# Modelling nanobody replacements against MoaD

## The starting design

The starting design is a 126-residue nanobody (VHH) modelled against MoaD, a molybdenum cofactor biosynthesis protein from Halorhodospira halochloris. Every structure here is computed, and every verdict on binding comes from a prediction of the interface rather than a measurement.

Target sequence: MSTTKEHIAVYIEFFGAFREYGTGVELSLESGCRAEQVKLALESTIGSGAANLLTHSVLADEEQILGPDWQLDKPAHLAILPPVSGG

Starting nanobody: QVQLVESGGGLVQAGDSLRLSCAASGRSISNDNMGWFRQALGKEREFVAVIRWSGGNTYYTDSVKGRFTISRDNAKNTVYLQMNSLKPEDTAVYYCARLFVFNEGYAYDESNYSYWGQGTQVTVSS

Predicted structure:
């Protein structure tokens, strides 16, 4: 008997430097994915040229920057935000 | 498609008040964080104010605190900037836009905003 995780639709809206890759992308990801796993999936979709930018970038939902304990548990609209400039 | 249209700009004298409006169409903004930027001739566009989608939380740039008030009327799908005690240095084109995540560190950076309007000119003479 195999255990199969549900896949959940995630729309990632692009901001800052990510806009060179379009306005956003929809991914289908396993339930329980953490923010870092979402970033890896995003890299796979938009290309390894974004690896350094993604390393320094954060994911957010409309309420908060996603922390290490966040897990994908329902359809989501997220933003990928490049690092905040030092000011 | 989402459109934001700013209005209410004009020529006024120092000390006067103006109220800017940012009317949205194509999307309800009731779940959007909304902000104002301004750009003076020859300068970079700079953050002015932002209001959270719910709860009334706001951030302002230091030079406008106590003089400007951002507000929203979700029934009219509109955001306002009440500008009191205007100064010549407030002269600029004022733009509204949507901020994805309400976070002070991200709110000051225009690259974290979307759906930019075309702007409305405010000119404050001495």
């Amino acid at each position: 008997m195999s255990t199969t995780k549900e896949h959940i639709a995630v729309y990632i809206e692009f901001f800052g430097a990510f806009r060179e890759y379009g306005t956003g992308v929809e991914l289908s990801l396993e339930s329980g994915c953490r923010a870092e796993q979402v970033k890896l999936a995003l890299e796979s979709t938009i290309g390894s040229g974004a690896a350094n930018l993604l390393t320094h970038s954060v994911l957010a939902d409309e309420e908060q920057i996603l922390g290490p304990d966040w897990q994908l548990d329902k359809p989501a609209h997220l933003a990928i935000l490049p690092p905040v400039s030092g000011g | 498609q989402v459109q934001l249209v700013e209005s209410g700009g004009g020529l006024v004298q120092a000390g006067d008040s103006l109220r800017l409006s940012c009317a949205a169409s194509g999307r309800s903004i009731s779940n959007d964080n909304m902000g104002w930027f301004r750009q003076a001739l020859g300068k970079e566009r700079e953050f002015v104010a932002v209001i959270r989608w719910s709860g009334g939380n706001t951030y302002y740039t230091d030079s406008v605190k106590g003089r400007f008030t951002i507000s929203r009327d979700n029934a009219k799908n509109t955001v306002y900037l009440q500008m009191n005690s205007l100064k010549p240095e407030d002269t600029a084109v004022y733009y509204c836009a949507r901020l994805f995540v309400f976070n002070e560190g991200y709110a000051y950076d225009e690259s974290n905003y979307s759906y930019w309007g075309q702007g409305t000119q405010v000119t404050v003479s001495s």

Residues are numbered sequentially along each chain, not by an antibody numbering scheme.

CDR3 makes most of the contacts. Its F100 lies against the target's strand residues F15, H77, L78 and A79 and loop residues D61 and E62. Binder V101 rests on target A60 and Q64, while binder Y106 covers target V58, I65, L81 and V84.

Polar contacts surround this packing. Binder R98 forms a salt bridge with target E13. From CDR2, R52 forms a salt bridge and W53 a hydrogen bond with target E63. The backbones of binder S111 and Y113 hydrogen-bond to R19, on a target helix, and S111 also bonds to the backbone of target G16.

Each step is made on, and compared with, the working design, meaning the best one so far.

## Step 1: N33K + F100L

Binder N33, in CDR1, only grazes target E62, whereas F100 is seated on the patch around target F15 and A79. With lysine and leucine in their places, predicted affinity decreases sharply.

The variant has no reliably placed complex, so its contacts cannot be read. Leucine is hydrophobic but lacks a flat ring and may fill the patch poorly, though the lysine could also be responsible. The starting design stays.

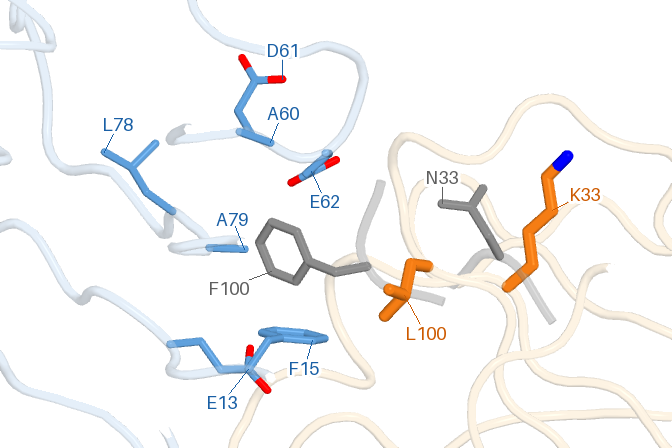
F100L and N33K near target E13, F15, E62 and A79, with old side chains in gray, new ones in orange and target residues in blue. Here and below, any dashes link polar atoms that lie close in one sampled model; the text follows the consensus of the predictions, so the two can differ.

## Step 2: R27F

R27, in the binder's CDR1, has no lasting contact with the target. Replacing it with phenylalanine is predicted to weaken binding.

F27 finds no steady partner either, so the contacts do not explain the result. Lost positive charge near an acidic site is one possibility. R27 is retained.

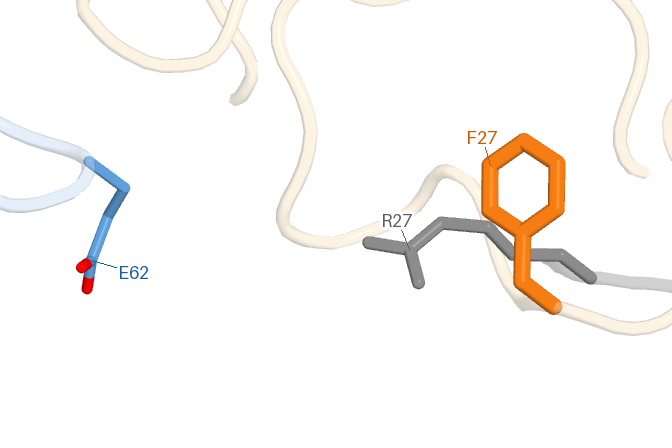
R27F, shown with target E62.

## Step 3: N112H

CDR3 residue N112 brushes target F15 and L81 and here becomes histidine. The predicted effect is negative.

H112 does settle against target L81 and V84, and binder D109 gains a hydrogen bond to the backbone of target S85. However, binder Y106 leaves target V58, and binder S111 loses its bond to target R19. The ring may win its contacts by shifting the rest of the loop. Asparagine stays.

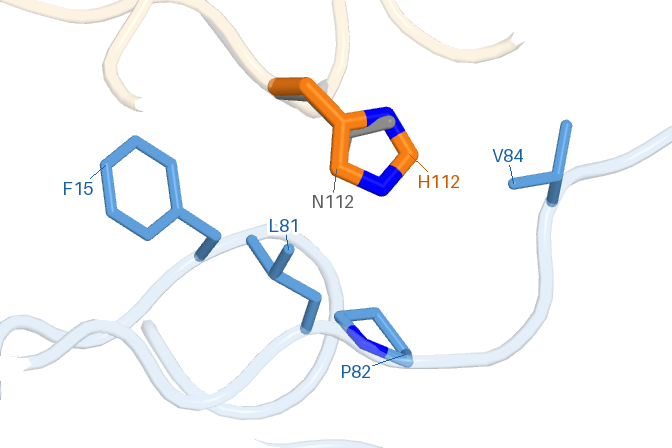
N112H beside target F15, L81, P82 and V84.

## Step 4: S111T + Y115L

Binder S111 bonds through its backbone to target G16 and R19, and binder Y115, at the end of CDR3, lightly touches target E13. Threonine and leucine at these positions decrease predicted affinity.

T111 keeps both hydrogen bonds, while L115 has no steady target contact. Either threonine's added branch or the missing tyrosine ring could be the cost, and this step cannot separate them. Neither replacement is carried forward.

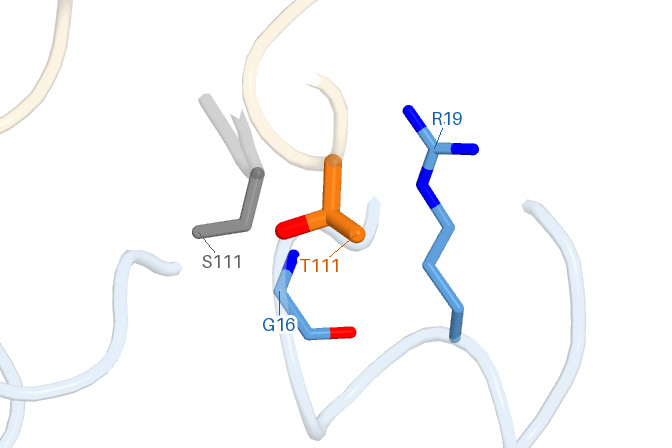
S111T with target G16 and R19.

## Step 5: V101A

Binder V101 sits on target A60 and Q64, and alanine removes its two methyl groups. This replacement alone is predicted to weaken binding greatly.

No dependable binding arrangement emerges. Valine probably fills a small hollow beside the target's acidic loop, and its branched side chain may also help hold CDR3 in shape. The working design keeps V101.

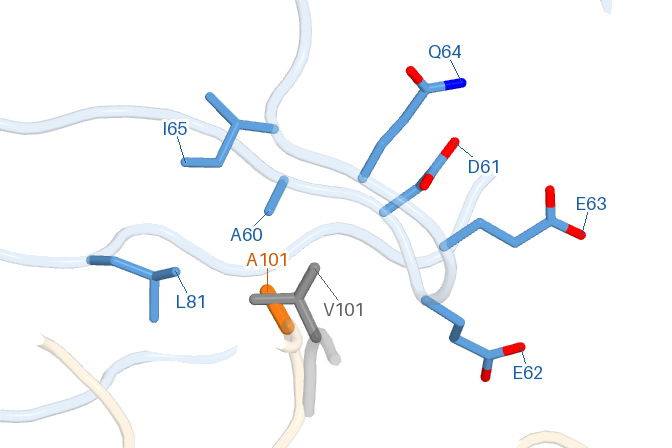
V101A among target A60, D61, E62, E63, Q64, I65 and L81.

## Step 6: F102R

F102, in CDR3, makes only glancing contact with target E62 and E63. Arginine puts a positive charge near these acids, and the predicted effect is strongly negative.

The model cannot place this variant with confidence, so there is no evidence of a new salt bridge. The phenylalanine's light contacts do not account for so large a loss, and its ring may instead support the binder's own loop. F102 remains.

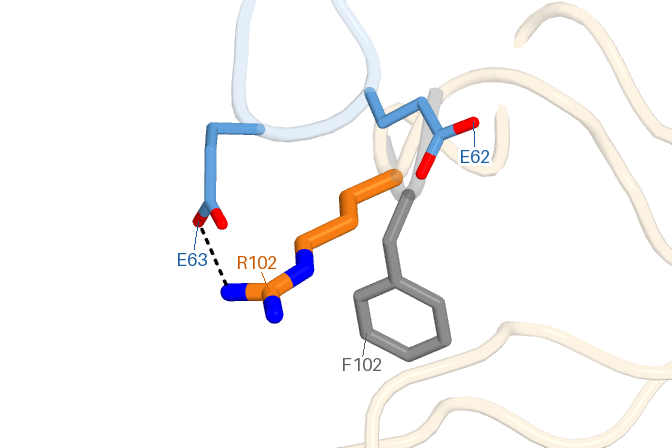
F102R next to target E62 and E63.

## Step 7: F100Y + D109N

Tyrosine adds a hydroxyl to binder F100, on the target's F15 and A79 patch. Asparagine removes the charge of binder D109, which just reaches target S85. Predicted affinity decreases steeply.

The complex is too uncertain to yield contacts. A hydroxyl in a snug site needs both room and a hydrogen-bond partner, and it may lack them here, although D109N could contribute. Both replacements are dropped.

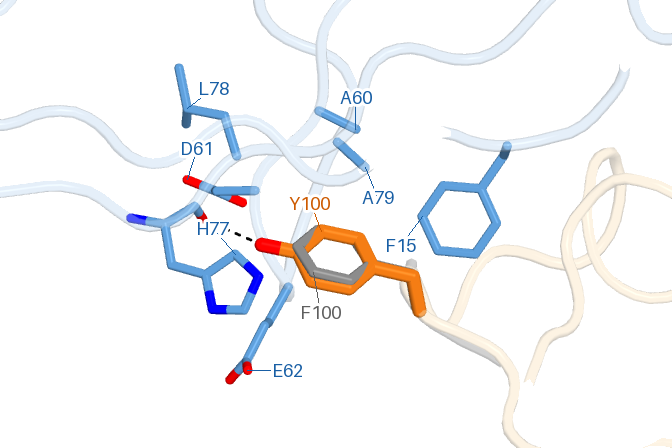
F100Y with target F15, A60, D61, E62, H77, L78 and A79.

## Step 8: N31Y + F100Y

The same replacement of binder F100 now accompanies a tyrosine at N31, a CDR1 residue with no steady target contact. The pair is predicted to weaken binding severely.

Again no trustworthy complex forms. Two large losses sharing F100Y make that hydroxyl the likelier cause, though it is never tested alone. The working design is unchanged.

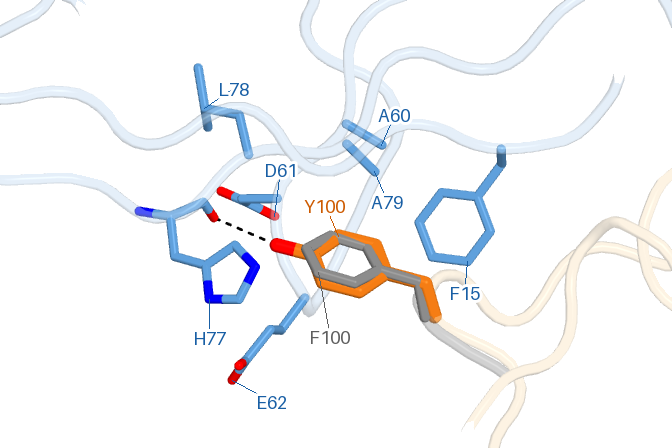
F100Y against the target patch containing F15, H77, L78 and A79.

## Step 9: G105K + Y106W

In CDR3, G105 skims target V84, and Y106 spreads over target V58, I65, L81 and V84. Both grow, to lysine and tryptophan, and the predicted effect is negative.

K105 now leans on target V84, and W106 reaches the same partners as the tyrosine. The contacts alone do not explain the loss. Extra bulk may crowd this edge, or the loop may need glycine's flexibility. Neither replacement is kept.

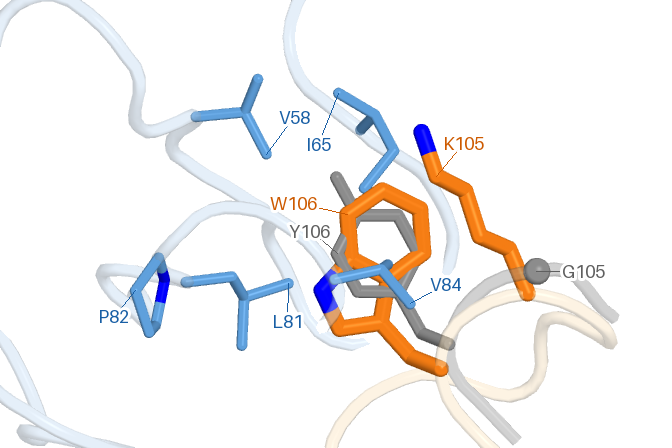
Y106W and G105K near target V58, I65, L81, P82 and V84.

## Step 10: N33G + Y106L

Glycine removes the side chain of binder N33, which grazes target E62. Leucine takes the place of binder Y106 on the hydrophobic surface around target L81. Predicted affinity increases.

G33 has no steady target contact, and L106 packs only against target L81. Binder V101 also loses target Q64. In exchange, binder W53 comes to rest on target E62, and binder F102 forms a hydrogen bond with E62, backbone to backbone.

The smaller side chains may let the binder settle closer to the acidic loop, but neither can be credited separately. N33G + Y106L becomes the working design.

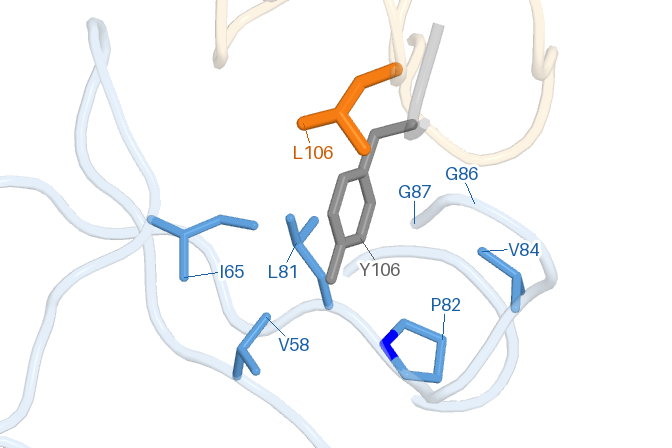
Y106L with target V58, I65, L81, V84 and neighbouring residues.

## Step 11: R98K + F100I

Binder R98 holds the salt bridge to target E13, and binder F100 still occupies the patch around target F15. With lysine and isoleucine, the predicted effect is large and negative.

The variant has no well-defined position on the target. Lysine keeps the charge but lacks arginine's reach and forked hydrogen bonding, while isoleucine gives up the flat ring. Either could matter, and both are discarded.

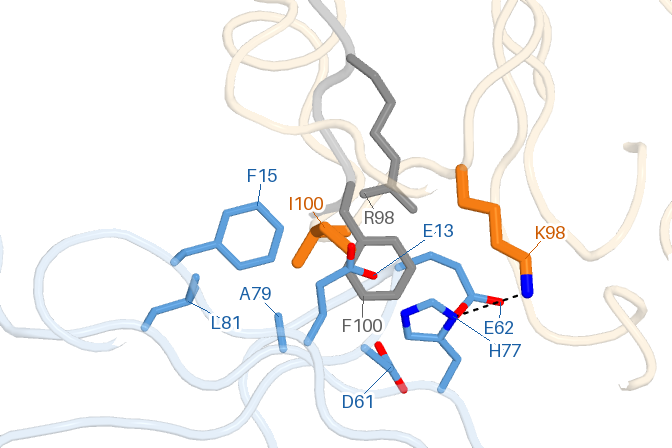
F100I and R98K with target E13, F15, E62, H77, A79 and L81.

## Step 12: S114K

S114, late in CDR3, sits at the edge of contact with target E13, F15 and R19. A lysine here is predicted to weaken binding drastically.

No convincing complex remains to inspect. A long, positive side chain might crowd this junction or repel target R19, despite the acidic E13 nearby. Serine stays.

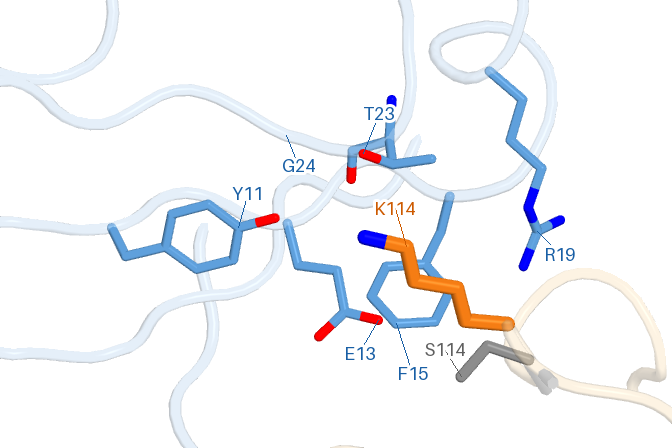
S114K laid onto the earlier design's pose, near target E13, F15 and R19.

## Step 13: W53H

In the working design, CDR2 residue W53 lies against target E62 and E63. Histidine offers a smaller, more polar ring, and predicted affinity is essentially unchanged.

H53 keeps only a faint contact with target E63. The tryptophan's packing therefore seems to contribute little, or histidine compensates in some way the contacts do not show. With no clear gain, W53 is retained.

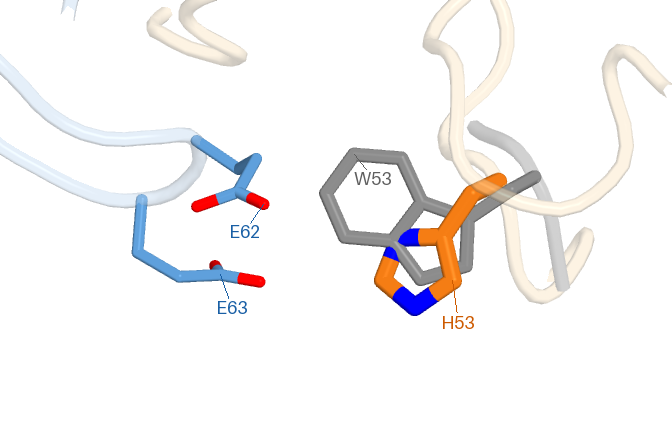
W53H beside target E62 and E63.

## Step 14: R98H + F100M

Histidine replaces binder R98, the partner of target E13, and methionine replaces binder F100 on the adjoining patch. Predicted affinity decreases by a wide margin.

The model settles on no reliable complex. Histidine is shorter and mostly neutral, making it a poor substitute in a salt bridge, and flexible methionine may not match a rigid ring. The loss cannot be divided between them, and neither is adopted.

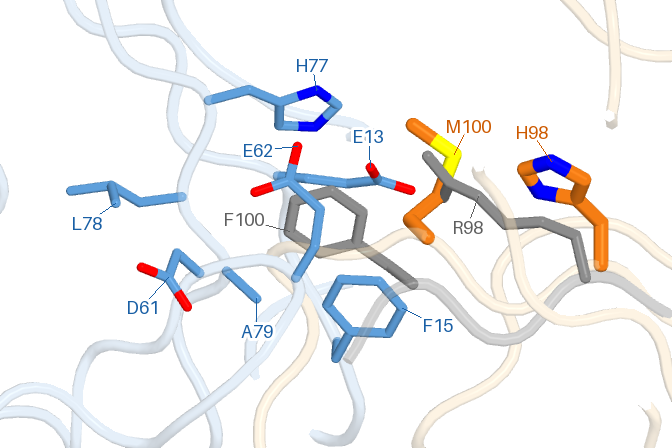
F100M and R98H laid onto the earlier design's pose, with target E13, F15, E62, H77 and A79.

## Step 15: Y113W

Binder Y113, in CDR3, hydrogen-bonds to target R19 through its backbone. Enlarging it to tryptophan is predicted to strengthen binding.

W113 keeps that bond and adds no new target contact, so the reason is not evident at the interface. The larger ring may steady the loop that presents this backbone to the target. Y113W joins N33G and Y106L in the working design.

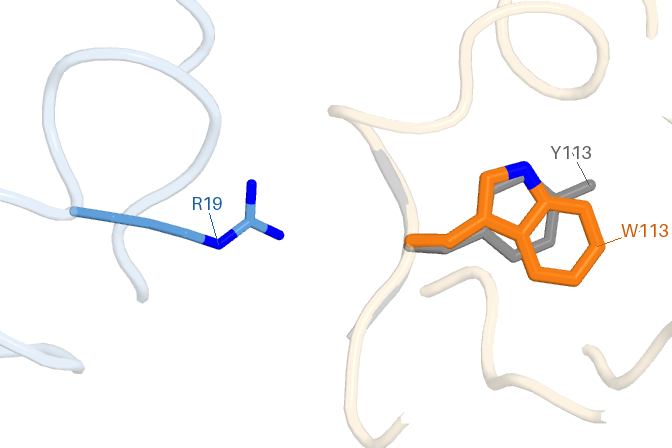
Y113W with target R19.

## Step 16: R52S + F100S

Serine replaces both binder R52, which forms a salt bridge with target E63, and binder F100, which covers the patch around target F15 and A79. The predicted effect is heavily negative.

The variant cannot be positioned with any certainty. Serine can supply neither the charge nor the broad nonpolar surface, so two anchors are probably lost together. The working design stands.

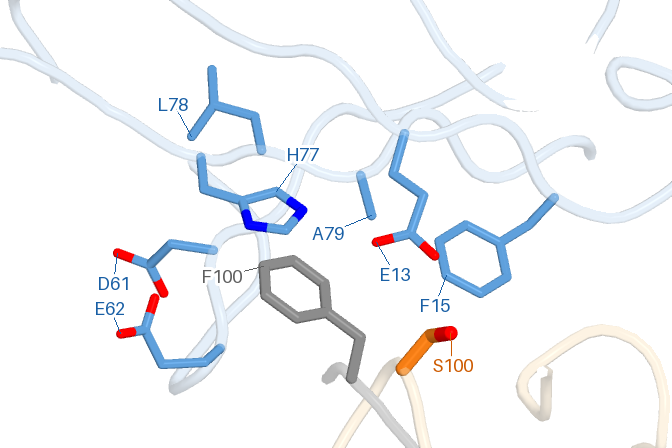
F100S laid onto the earlier design's pose, among target F15, D61, E62, H77, L78 and A79.

## Step 17: S111T

In the working design, binder S111 makes a backbone hydrogen bond to target R19. Threonine, this time introduced alone, decreases predicted affinity.

The bond survives, so the contacts leave the loss unexplained. The extra methyl may strain or crowd the loop. This could also account for part of the step 4 result, although the background differs. S111 is kept.

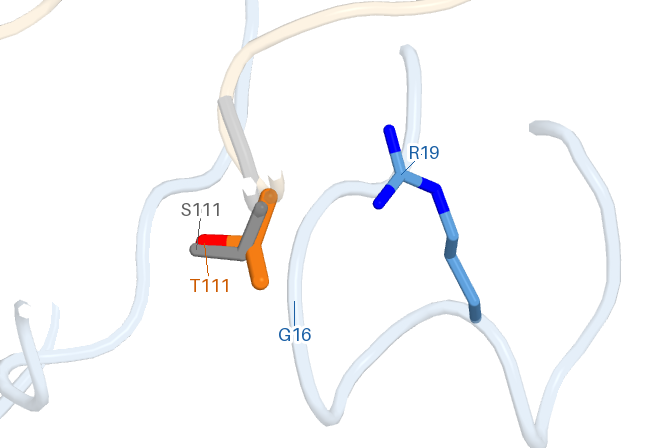
S111T near target G16 and R19.

## The final design

The best design overall carries N33G + Y106L + Y113W. Its predicted affinity is far higher than that of the start, and its modelled interface is moderately confident.

Final nanobody: QVQLVESGGGLVQAGDSLRLSCAASGRSISNDGMGWFRQALGKEREFVAVIRWSGGNTYYTDSVKGRFTISRDNAKNTVYLQMNSLKPEDTAVYYCARLFVFNEGLAYDESNWSYWGQGTQVTVSS

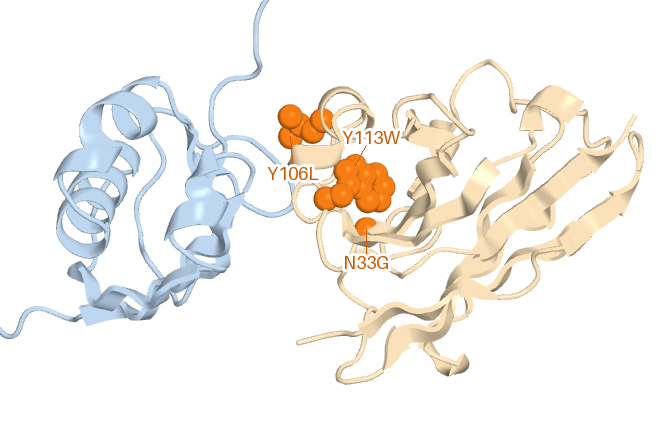
The final complex, with the target in pale blue, the binder in pale orange and side chains that differ from the start as orange spheres.

## What this target wants from a binder

The predictions favor a compact hydrophobic centre, with binder F100 on the target's F15, H77, L78 and A79 and binder V101 on target A60. Every variant lacking F100 fares far worse, although each carries a second replacement. The case for valine over alanine at 101 is direct.

Around that centre, the favored designs keep binder R98 paired with target E13 and binder R52 with target E63, though neither arginine is tested alone. Binder backbone supplies further hydrogen bonds, from F102 to target E62 and from S111 and W113 to target R19. Phenylalanine is preferred to arginine at 102, serine to threonine at 111 and tryptophan to tyrosine at 113. Leucine at 106, on target L81, is favored together with glycine at 33, while position 53 accepts tryptophan or histidine.

The predictions argue against long positive side chains at binder positions 102 and 114, even with target acids nearby, and against phenylalanine in place of R27. They also disfavor added bulk at 112 or at 105 and 106 together, where new contacts come with weaker predicted binding.